The target is an SRPBCC family protein from Mycobacteriales.

Target sequence: MASTTVDTVIAAPRETVYRLFADRESISPYLPVQLKLVKPGTTEREGVGAQHHVGVGPVGVTEEITALVPGERMEYKIVKGAPVKRHVGIVTFADADGGTRVTYTMESEPSLPVPAKVLEAGLKVLITQFINGAKKAVR

Starting nanobody (VHH), numbered sequentially along the chain: QLQLVESGGGLVQAGGSLRLSCTASGSTFLMGWFRQGPGKEREFVAVIITATGETYYVDSVKGRFTISRDNAKNTLYLQMNSLKSEDTAVYYCAAIIGLLNYKFYWGKGTRVTVSS

Backbone model:
């Protein structure tokens, strides 16, 4: 089990920052991977149950949005493409001086033959890429 | 398919040094070294995260082994100093292209024998 959390402030209104993460295709141009909708949500296209391929070309995983609290929280999990017991992403949004406080956590139960510290450092790199992408998008 | 080609293994006397190399055919998220001694399971030795340069080692090699990477040559190194008979193993280069897909690619291995 590995868990990594990154906490930062993004200089944009909370609603703007929330939509960048929740409307997942919109952040894709600012990341080193593509996010592409492959299954719409049960009620809304970008809502709960929506699935996105996250990767480069055919290589990647499929993630499913599992919870949305507008302007406050987005959760997702890997559903396909990796031999993992569990992998979830949790992003929360709060008003802060200078913009929006974003708290991004990844939790993973992979079968990688490395110490948990190595996996946690790798997850931090991934979170940082998403955060940097969001910062680029709001400029 | 990512291909990994190791070199640098050989016979060395205890207290001696060897440098292992591994050339990757493409981009990686992390690269590392694992080893399998006689009658043992494959074990983690060292890893480097490509984007940050952060390194991690198993406790038994800390202070003796140094992992490094030449980004221009896409080549991973393991400098092994103060070698002990317990370090005798086949050493495997390993890499992950993308952390989220959790698939290791493995080299064929290079044999290191430490004699007393």
């Amino acid at each position: 089990m590995a868990s990594t959390t990154v906490d930062t402030v993004i200089a944009a209104p909370r609603e703007t920052v929330y939509r960048l993460f929740a409307d997942r295709e919109s952040i894709s141009p600012y990341l080193p991977v593509q996010l592409k909708l492959v299954k719409p949500g049960t009620t809304e296209r970008e809502g709960v149950g929506a699935q996105h391929h996250v990767g480069v070309g055919p290589v990647g995983v499929t993630e499913e949005i599992t919870a949305l609290v507008p302007g406050e929280r987005m959760e997702y999990k890997i559903v396909k493409g990796a031999p993992v017991k569990r992998h979830v992403g949790i992003v929360t949004f709060a008003d802060a001086d200078g913009g929006t406080r974003v708290t991004y956590t990844m939790e993973s139960e992979p079968s990688l033959p490395v110490p948990a510290k190595v996996l946690e450092a790798g997850l931090k790199v991934l979170i940082t890429q998403f955060i940097n992408g969001a910062k680029k998008a709001v400029r | 398919q990512l291909q990994l080609v190791e070199s640098g293994g050989g016979l060395v006397q205890a207290g001696g040094s060897l440098r292992l190399s591994c050339t990757a055919s493409g981009s990686t998220f992390l690269m590392g070294w694992f080893r399998q001694g006689p009658g043992k399971e494959r074990e983690f030795v060292a890893v480097i995260i490509t984007a940050t340069g952060e390194t991690y080692y198993v406790d038994s090699v800390k202070g003796r082994f140094t992992i490094s990477r030449d980004n221009a040559k896409n080549t991973l190194y393991l400098q092994m100093n103060s070698l002990k008979s317990e370090d005798t193993a086949v050493y495997y280069c390993a890499a992950i292209i993308g952390l989220l897909n959790y698939k290791f690619y493995w080299g064929k291995g290079t044999r290191v024998t430490v004699s007393s």

All structures and effects described here are model predictions, untested by experiment.

With Leu99→Ile and Phe104→Leu introduced into the starting nanobody, our first template, predicted affinity falls. Binder Leu99 originally rests on target helix residues Gly122, Leu123 and Leu126, and binder Phe104 on target loop residues Leu112, Pro113 and Val114. The variant has no reliable pose, so the cause stays unclear.

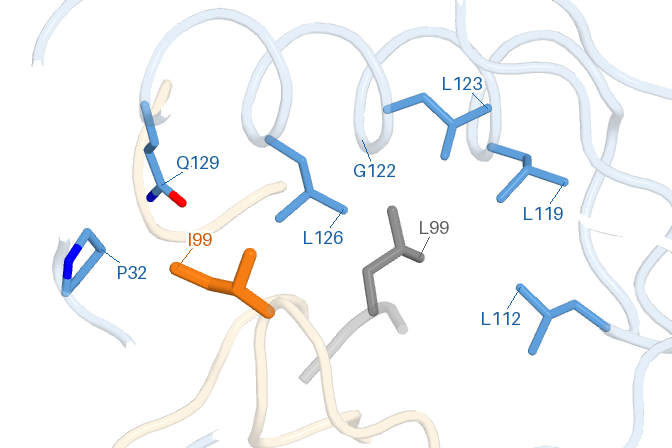
Leu99→Ile overlaid on the template pose near target Gly122, Leu123 and Leu126, with the old side chain gray, the new orange and the target blue. Throughout, dashed lines are the polar contacts of just the one model drawn; the text counts only contacts that most of the models share.

The Ala51→Phe, Tyr56→Met variant is predicted to bind more weakly than the template. Binder Ala51 only grazes target Val125, while binder Tyr56 covers target Lys117, Val118 and Ala121. The variant cannot be placed confidently; added bulk or the lost ring could be responsible.

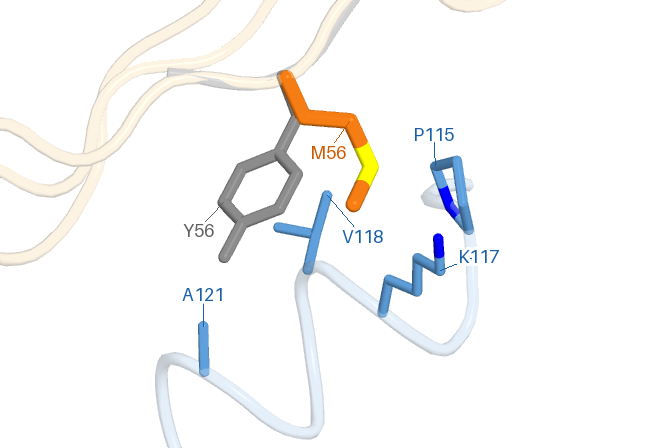
Tyr56→Met overlaid on the template pose beside target Lys117, Val118 and Ala121.

If we introduce Phe29→Gln and Tyr56→Trp, we see looser predicted binding. Binder Phe29 lies against target Gly122, Val125 and Leu126, a nonpolar patch that probably suits glutamine poorly. Tryptophan may also be too large, but the new pose is too uncertain to tell.

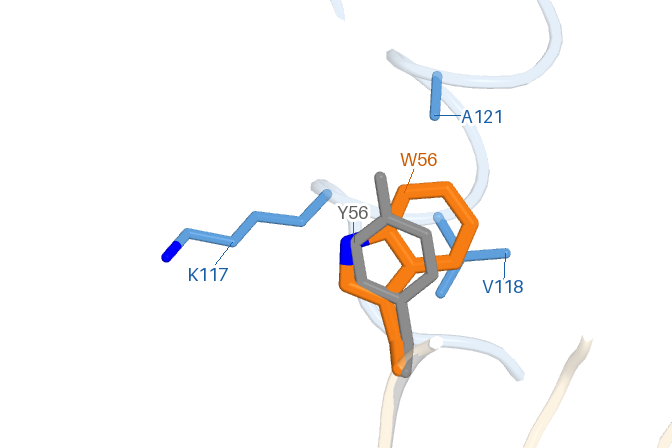
Tyr56→Trp overlaid on the template pose beside target Lys117, Val118 and Ala121.

What the Leu30→Val, Tyr102→Leu variant does to predicted binding is reduce it. Binder Leu30 merely brushes target Val118, whereas binder Tyr102 contacts target Pro83, Val84, Pro110 and Leu112 and hydrogen-bonds to His87. Losing that ring and hydroxyl seems the likelier cause, though no dependable pose emerges.

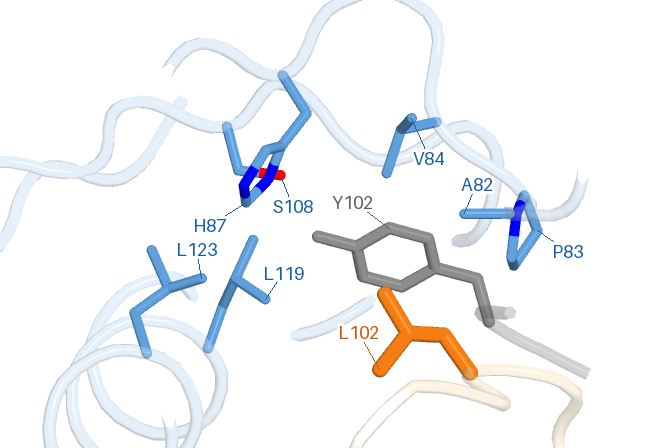
Tyr102→Leu near target Pro83, Val84 and His87.

The modeled complex suggests that Leu30→Phe with Tyr102→Met loosens binding versus the template. The new contacts are again uncertain. Flexible methionine offers neither tyrosine's flat face nor its hydroxyl, although the larger residue at binder position 30 may contribute.

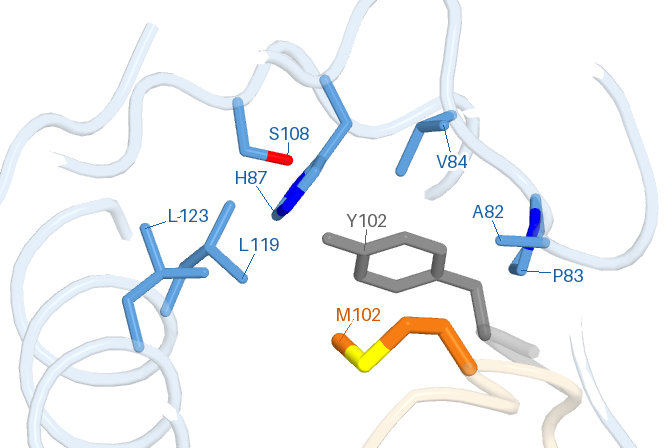
Tyr102→Met near target Pro83, Val84 and His87.

With Gly98→His and Leu99→Phe introduced, predicted affinity rises sharply. Binder Phe99 keeps leucine's contacts with target Gly122, Leu123 and Leu126 and adds Leu119. Binder His98 skims target Val56, where glycine had no lasting contact, and binder Phe34 gains target Val114. Broader coverage of the hydrophobic helix plausibly helps, though neither replacement is isolated. Both enter the template.

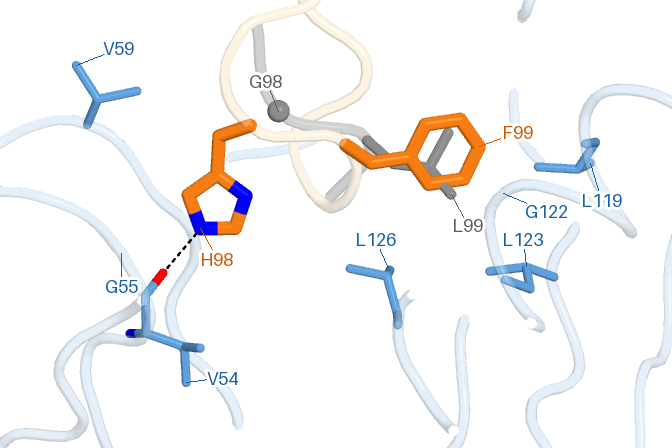
Gly98→His and Leu99→Phe among target Val59, Leu119, Leu123 and Leu126.

The Phe29→Tyr, Phe99→Tyr variant is predicted to be a far weaker binder than the template. Both phenylalanines sit against target Gly122 and Leu126. No trustworthy pose results, but burying hydroxyls on this nonpolar surface without hydrogen-bond partners would probably be costly.

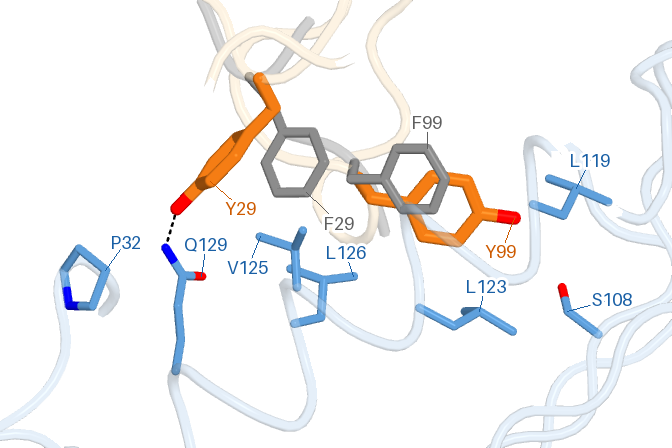
Phe29→Tyr and Phe99→Tyr near target Leu119, Val125 and Leu126.

If we introduce His98→Leu, we see tighter predicted binding. Histidine's glancing contact with target Val56 gives way to packing against Val59, and binder Leu100 gains target Ile78. An aliphatic side chain appears to suit these valine-rich strands better. This variant becomes the template.

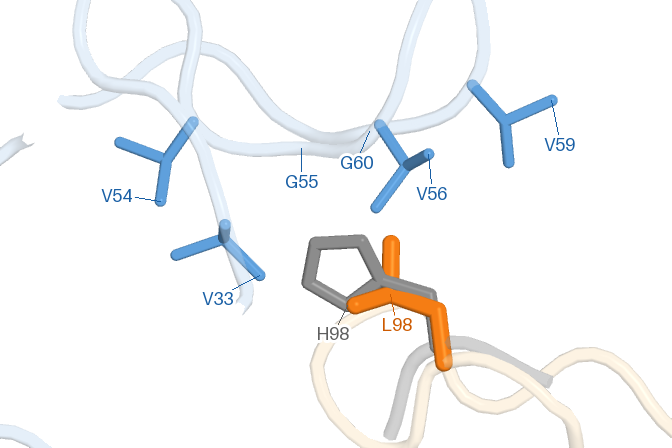
His98→Leu beside target Gly55, Val56 and Val59.

What the Ile49→Phe, Phe104→Leu variant does to predicted binding is reduce it greatly. Binder Phe49 settles on target Ala121, Gly122 and Val125, on a helix that isoleucine hardly reaches. However, binder Leu104 has no stable hold on the target's Leu112–Val114 loop, and binder Phe44 loses target Val114. The losses at the loop may outweigh the gain at the helix.

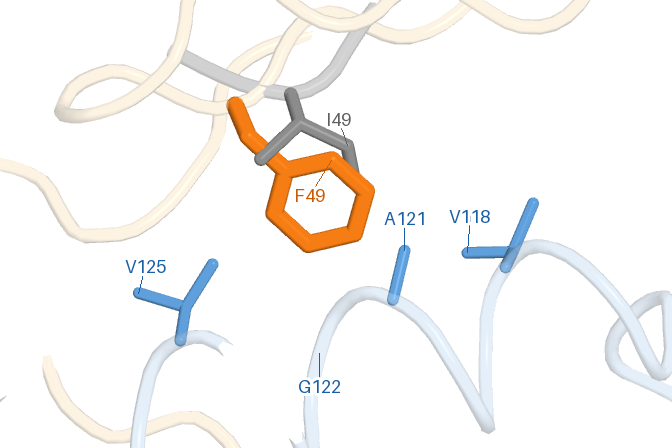
Ile49→Phe facing target Ala121, Gly122 and Val125.

The modeled complex suggests that Lys103→Glu with Phe104→Leu leaves binding about the same. Binder position 103 makes no persistent contact with either charge. Binder Leu104 retains target Leu112 and Pro113 while giving up Val114, which apparently suffices. The template stays.

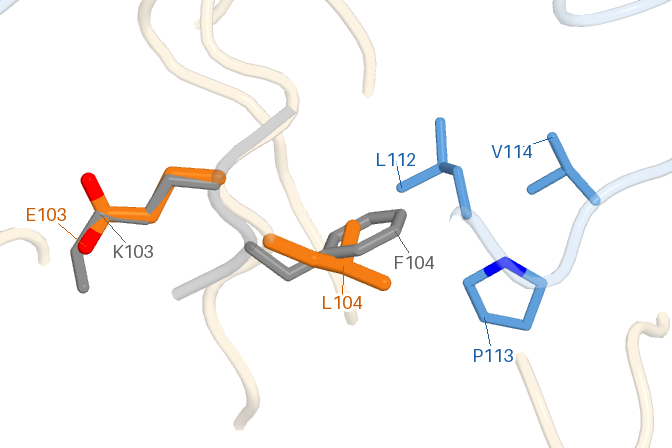
Lys103→Glu and Phe104→Leu with target Leu112, Pro113 and Val114.

With Val47→Leu introduced, predicted affinity falls. Binder Leu47 keeps target Val118 and adds Val114, and other contacts appear elsewhere, but binder Phe44 loses target Val114 and binder Tyr102 loses target Pro83. The longer side chain may shift the fit, so extra contacts need not mean improvement.

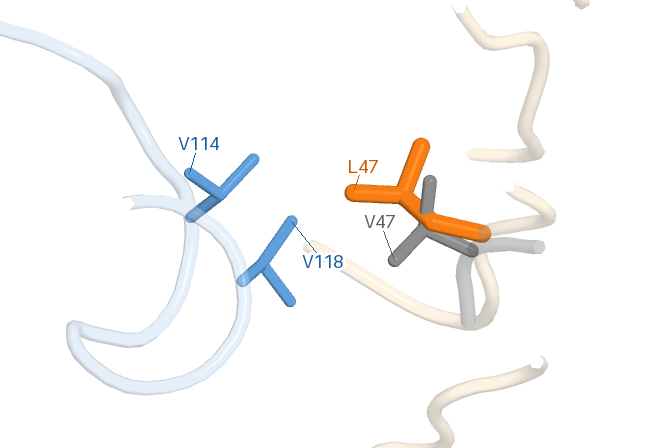
Val47→Leu beside target Val114 and Val118.

The Phe104→Leu variant is essentially no different from the template in predicted binding, and is not kept. Leucine again holds target Leu112 and Pro113 without Val114. This replacement alone therefore does not explain the large drop when it accompanies Ile49→Phe.

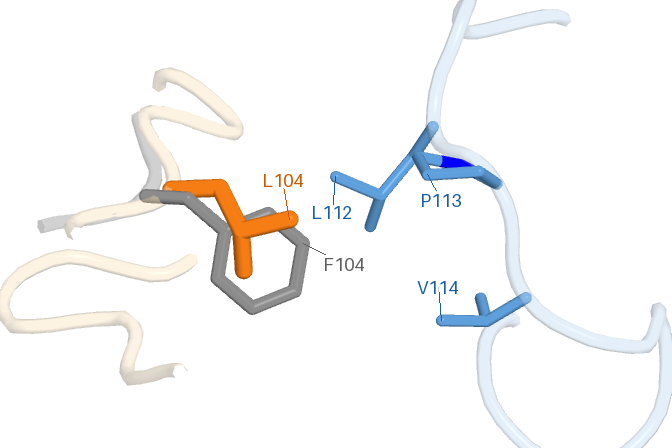
Phe104→Leu against target Leu112, Pro113 and Val114.

If we introduce Phe99→His and Leu100→Asp, we see much looser predicted binding. In the template, binder Leu100 nestles among target Val54, Val61, Ile78 and Leu126, while binder Phe99 covers the helix. The variant's placement is unresolved, but a charge and a polar ring are probably ill suited to such greasy surroundings.

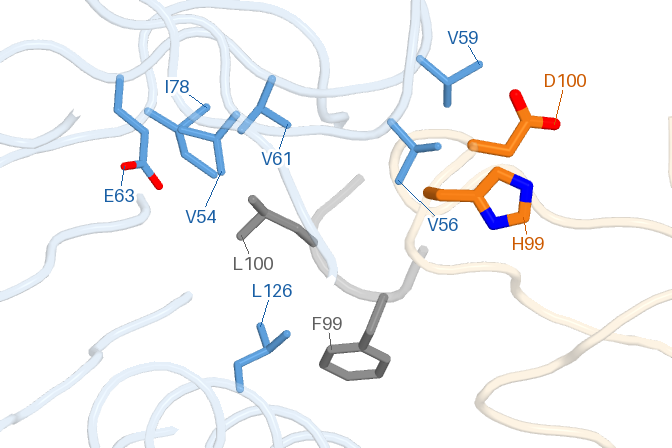
Phe99→His and Leu100→Asp overlaid on the template pose near target Val54, Val61, Ile78 and Leu126.

What the Tyr56→Ser, Leu98→Val variant does to predicted binding is weaken it severely. Binder Val98 keeps target Val59 and adds Gly55 and Val56, but binder Ser56 only brushes target Pro115, Lys117 and Val118. Losing tyrosine's broad contact with the helix is the more plausible cause, though it is not isolated.

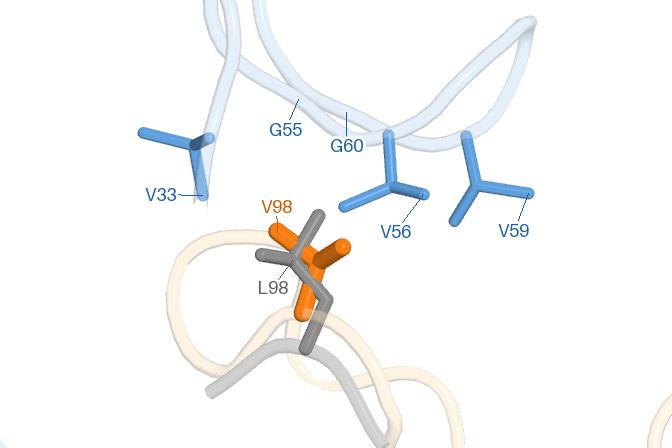
Leu98→Val beside target Gly55, Val56 and Val59.

The modeled complex suggests that Ile49→Phe with Ile96→Ala tightens binding. Binder Phe49 again turns marginal contact into packing against target Ala121, Gly122 and Val125, while neither residue at binder position 96 engages the target steadily. Among other shifts, binder Leu98 trades target Val59 for Gly55, and binder Phe99 loses target Leu123. Since Phe49 fares poorly alongside Leu104, its value seems to depend on context; the smaller Ala96 might help indirectly. Both replacements join the template.

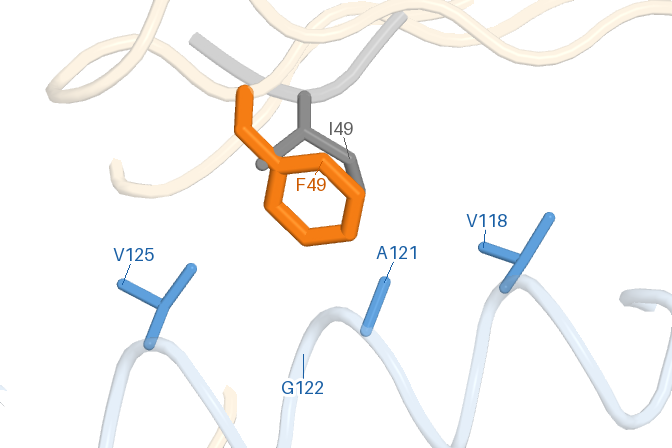
Ile49→Phe facing target Val118, Ala121, Gly122 and Val125.

With Phe99→Leu and Tyr102→Trp introduced, predicted affinity falls steeply. Binder Leu99 keeps target Gly122 but loses Leu119 and Leu126. Binder Trp102 reaches target Leu119 and Leu123, yet gives up Pro83 and the hydrogen bond that tyrosine now makes to target Ser108. Either change could account for the drop.

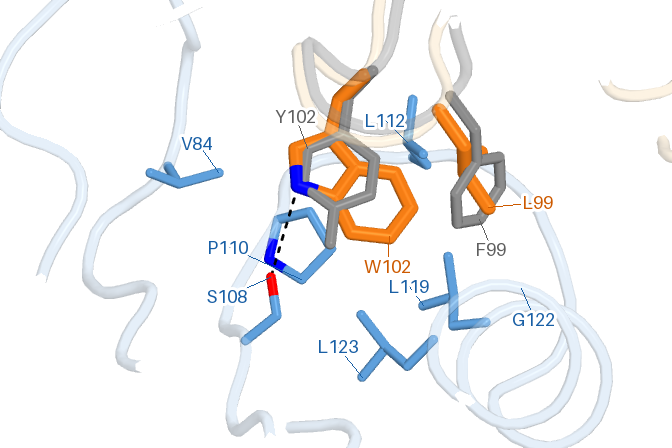
Phe99→Leu and Tyr102→Trp among target Val84, Ser108, Leu119 and Gly122.

The Phe49→Ile, Leu98→Ser variant is predicted to bind far more weakly than the template. Binder Ile49 scarcely reaches target Val125, and binder Ser98 lacks leucine's contacts with target Gly55 and Gly60. Packing thins on helix and strands together, which likely explains the loss.

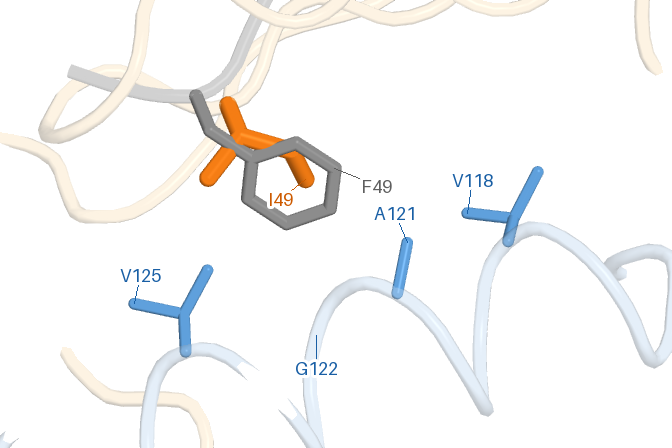
Phe49→Ile facing target Ala121, Gly122 and Val125.

If we introduce Tyr102→Ile, we see much looser predicted binding. Isoleucine retains target Pro83 and Leu112 but loses Val84, Pro110 and the hydrogen bond to Ser108. This single replacement shows that the tyrosine matters in the model, probably through both ring and hydroxyl.

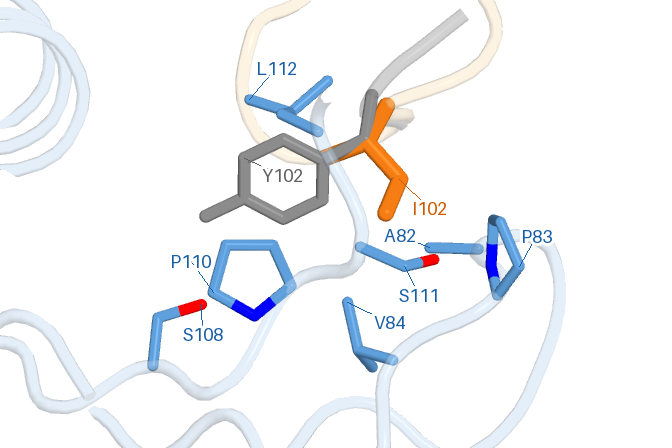
Tyr102→Ile near target Pro83, Val84, Ser108 and Leu112.

The best design carries Ile49→Phe, Ile96→Ala, Gly98→Leu and Leu99→Phe. It has a confidently modeled interface and is predicted to bind far better than the start.

Final sequence: QLQLVESGGGLVQAGGSLRLSCTASGSTFLMGWFRQGPGKEREFVAVIFTATGETYYVDSVKGRFTISRDNAKNTLYLQMNSLKSEDTAVYYCAAAILFLNYKFYWGKGTRVTVSS

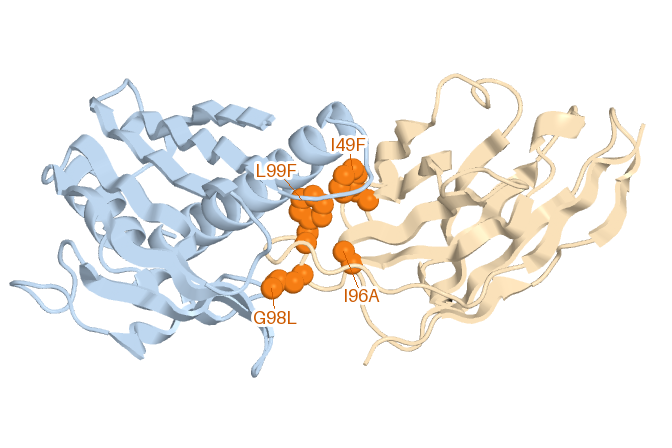
The final complex, with the target pale blue, the binder pale orange and side chains that differ from the start as orange spheres.

For this target, the predictions favor a largely hydrophobic binding face. Along the target's Lys117–Leu126 helix, they favor aromatic rings at binder Phe29, Tyr56 and Phe99, with Phe49 when paired with Ala96, and compact Val47 over leucine. Against the target's strands, they favor aliphatic side chains at binder Leu98 and Leu100. Binder position 102 prefers tyrosine, which combines packing around target Pro83 and Pro110 with a hydrogen bond. Binder Phe34, Phe44, Phe104 and Trp106 cover the target's Leu112–Pro115 loop, where leucine can stand in for Phe104 only in some contexts.

The predictions disfavor replacing binder Tyr102. They also disfavor, on evidence from paired replacements, exchanging binder Tyr56, shrinking Leu98 to serine, or putting polar or charged groups at binder positions 29, 99 and 100.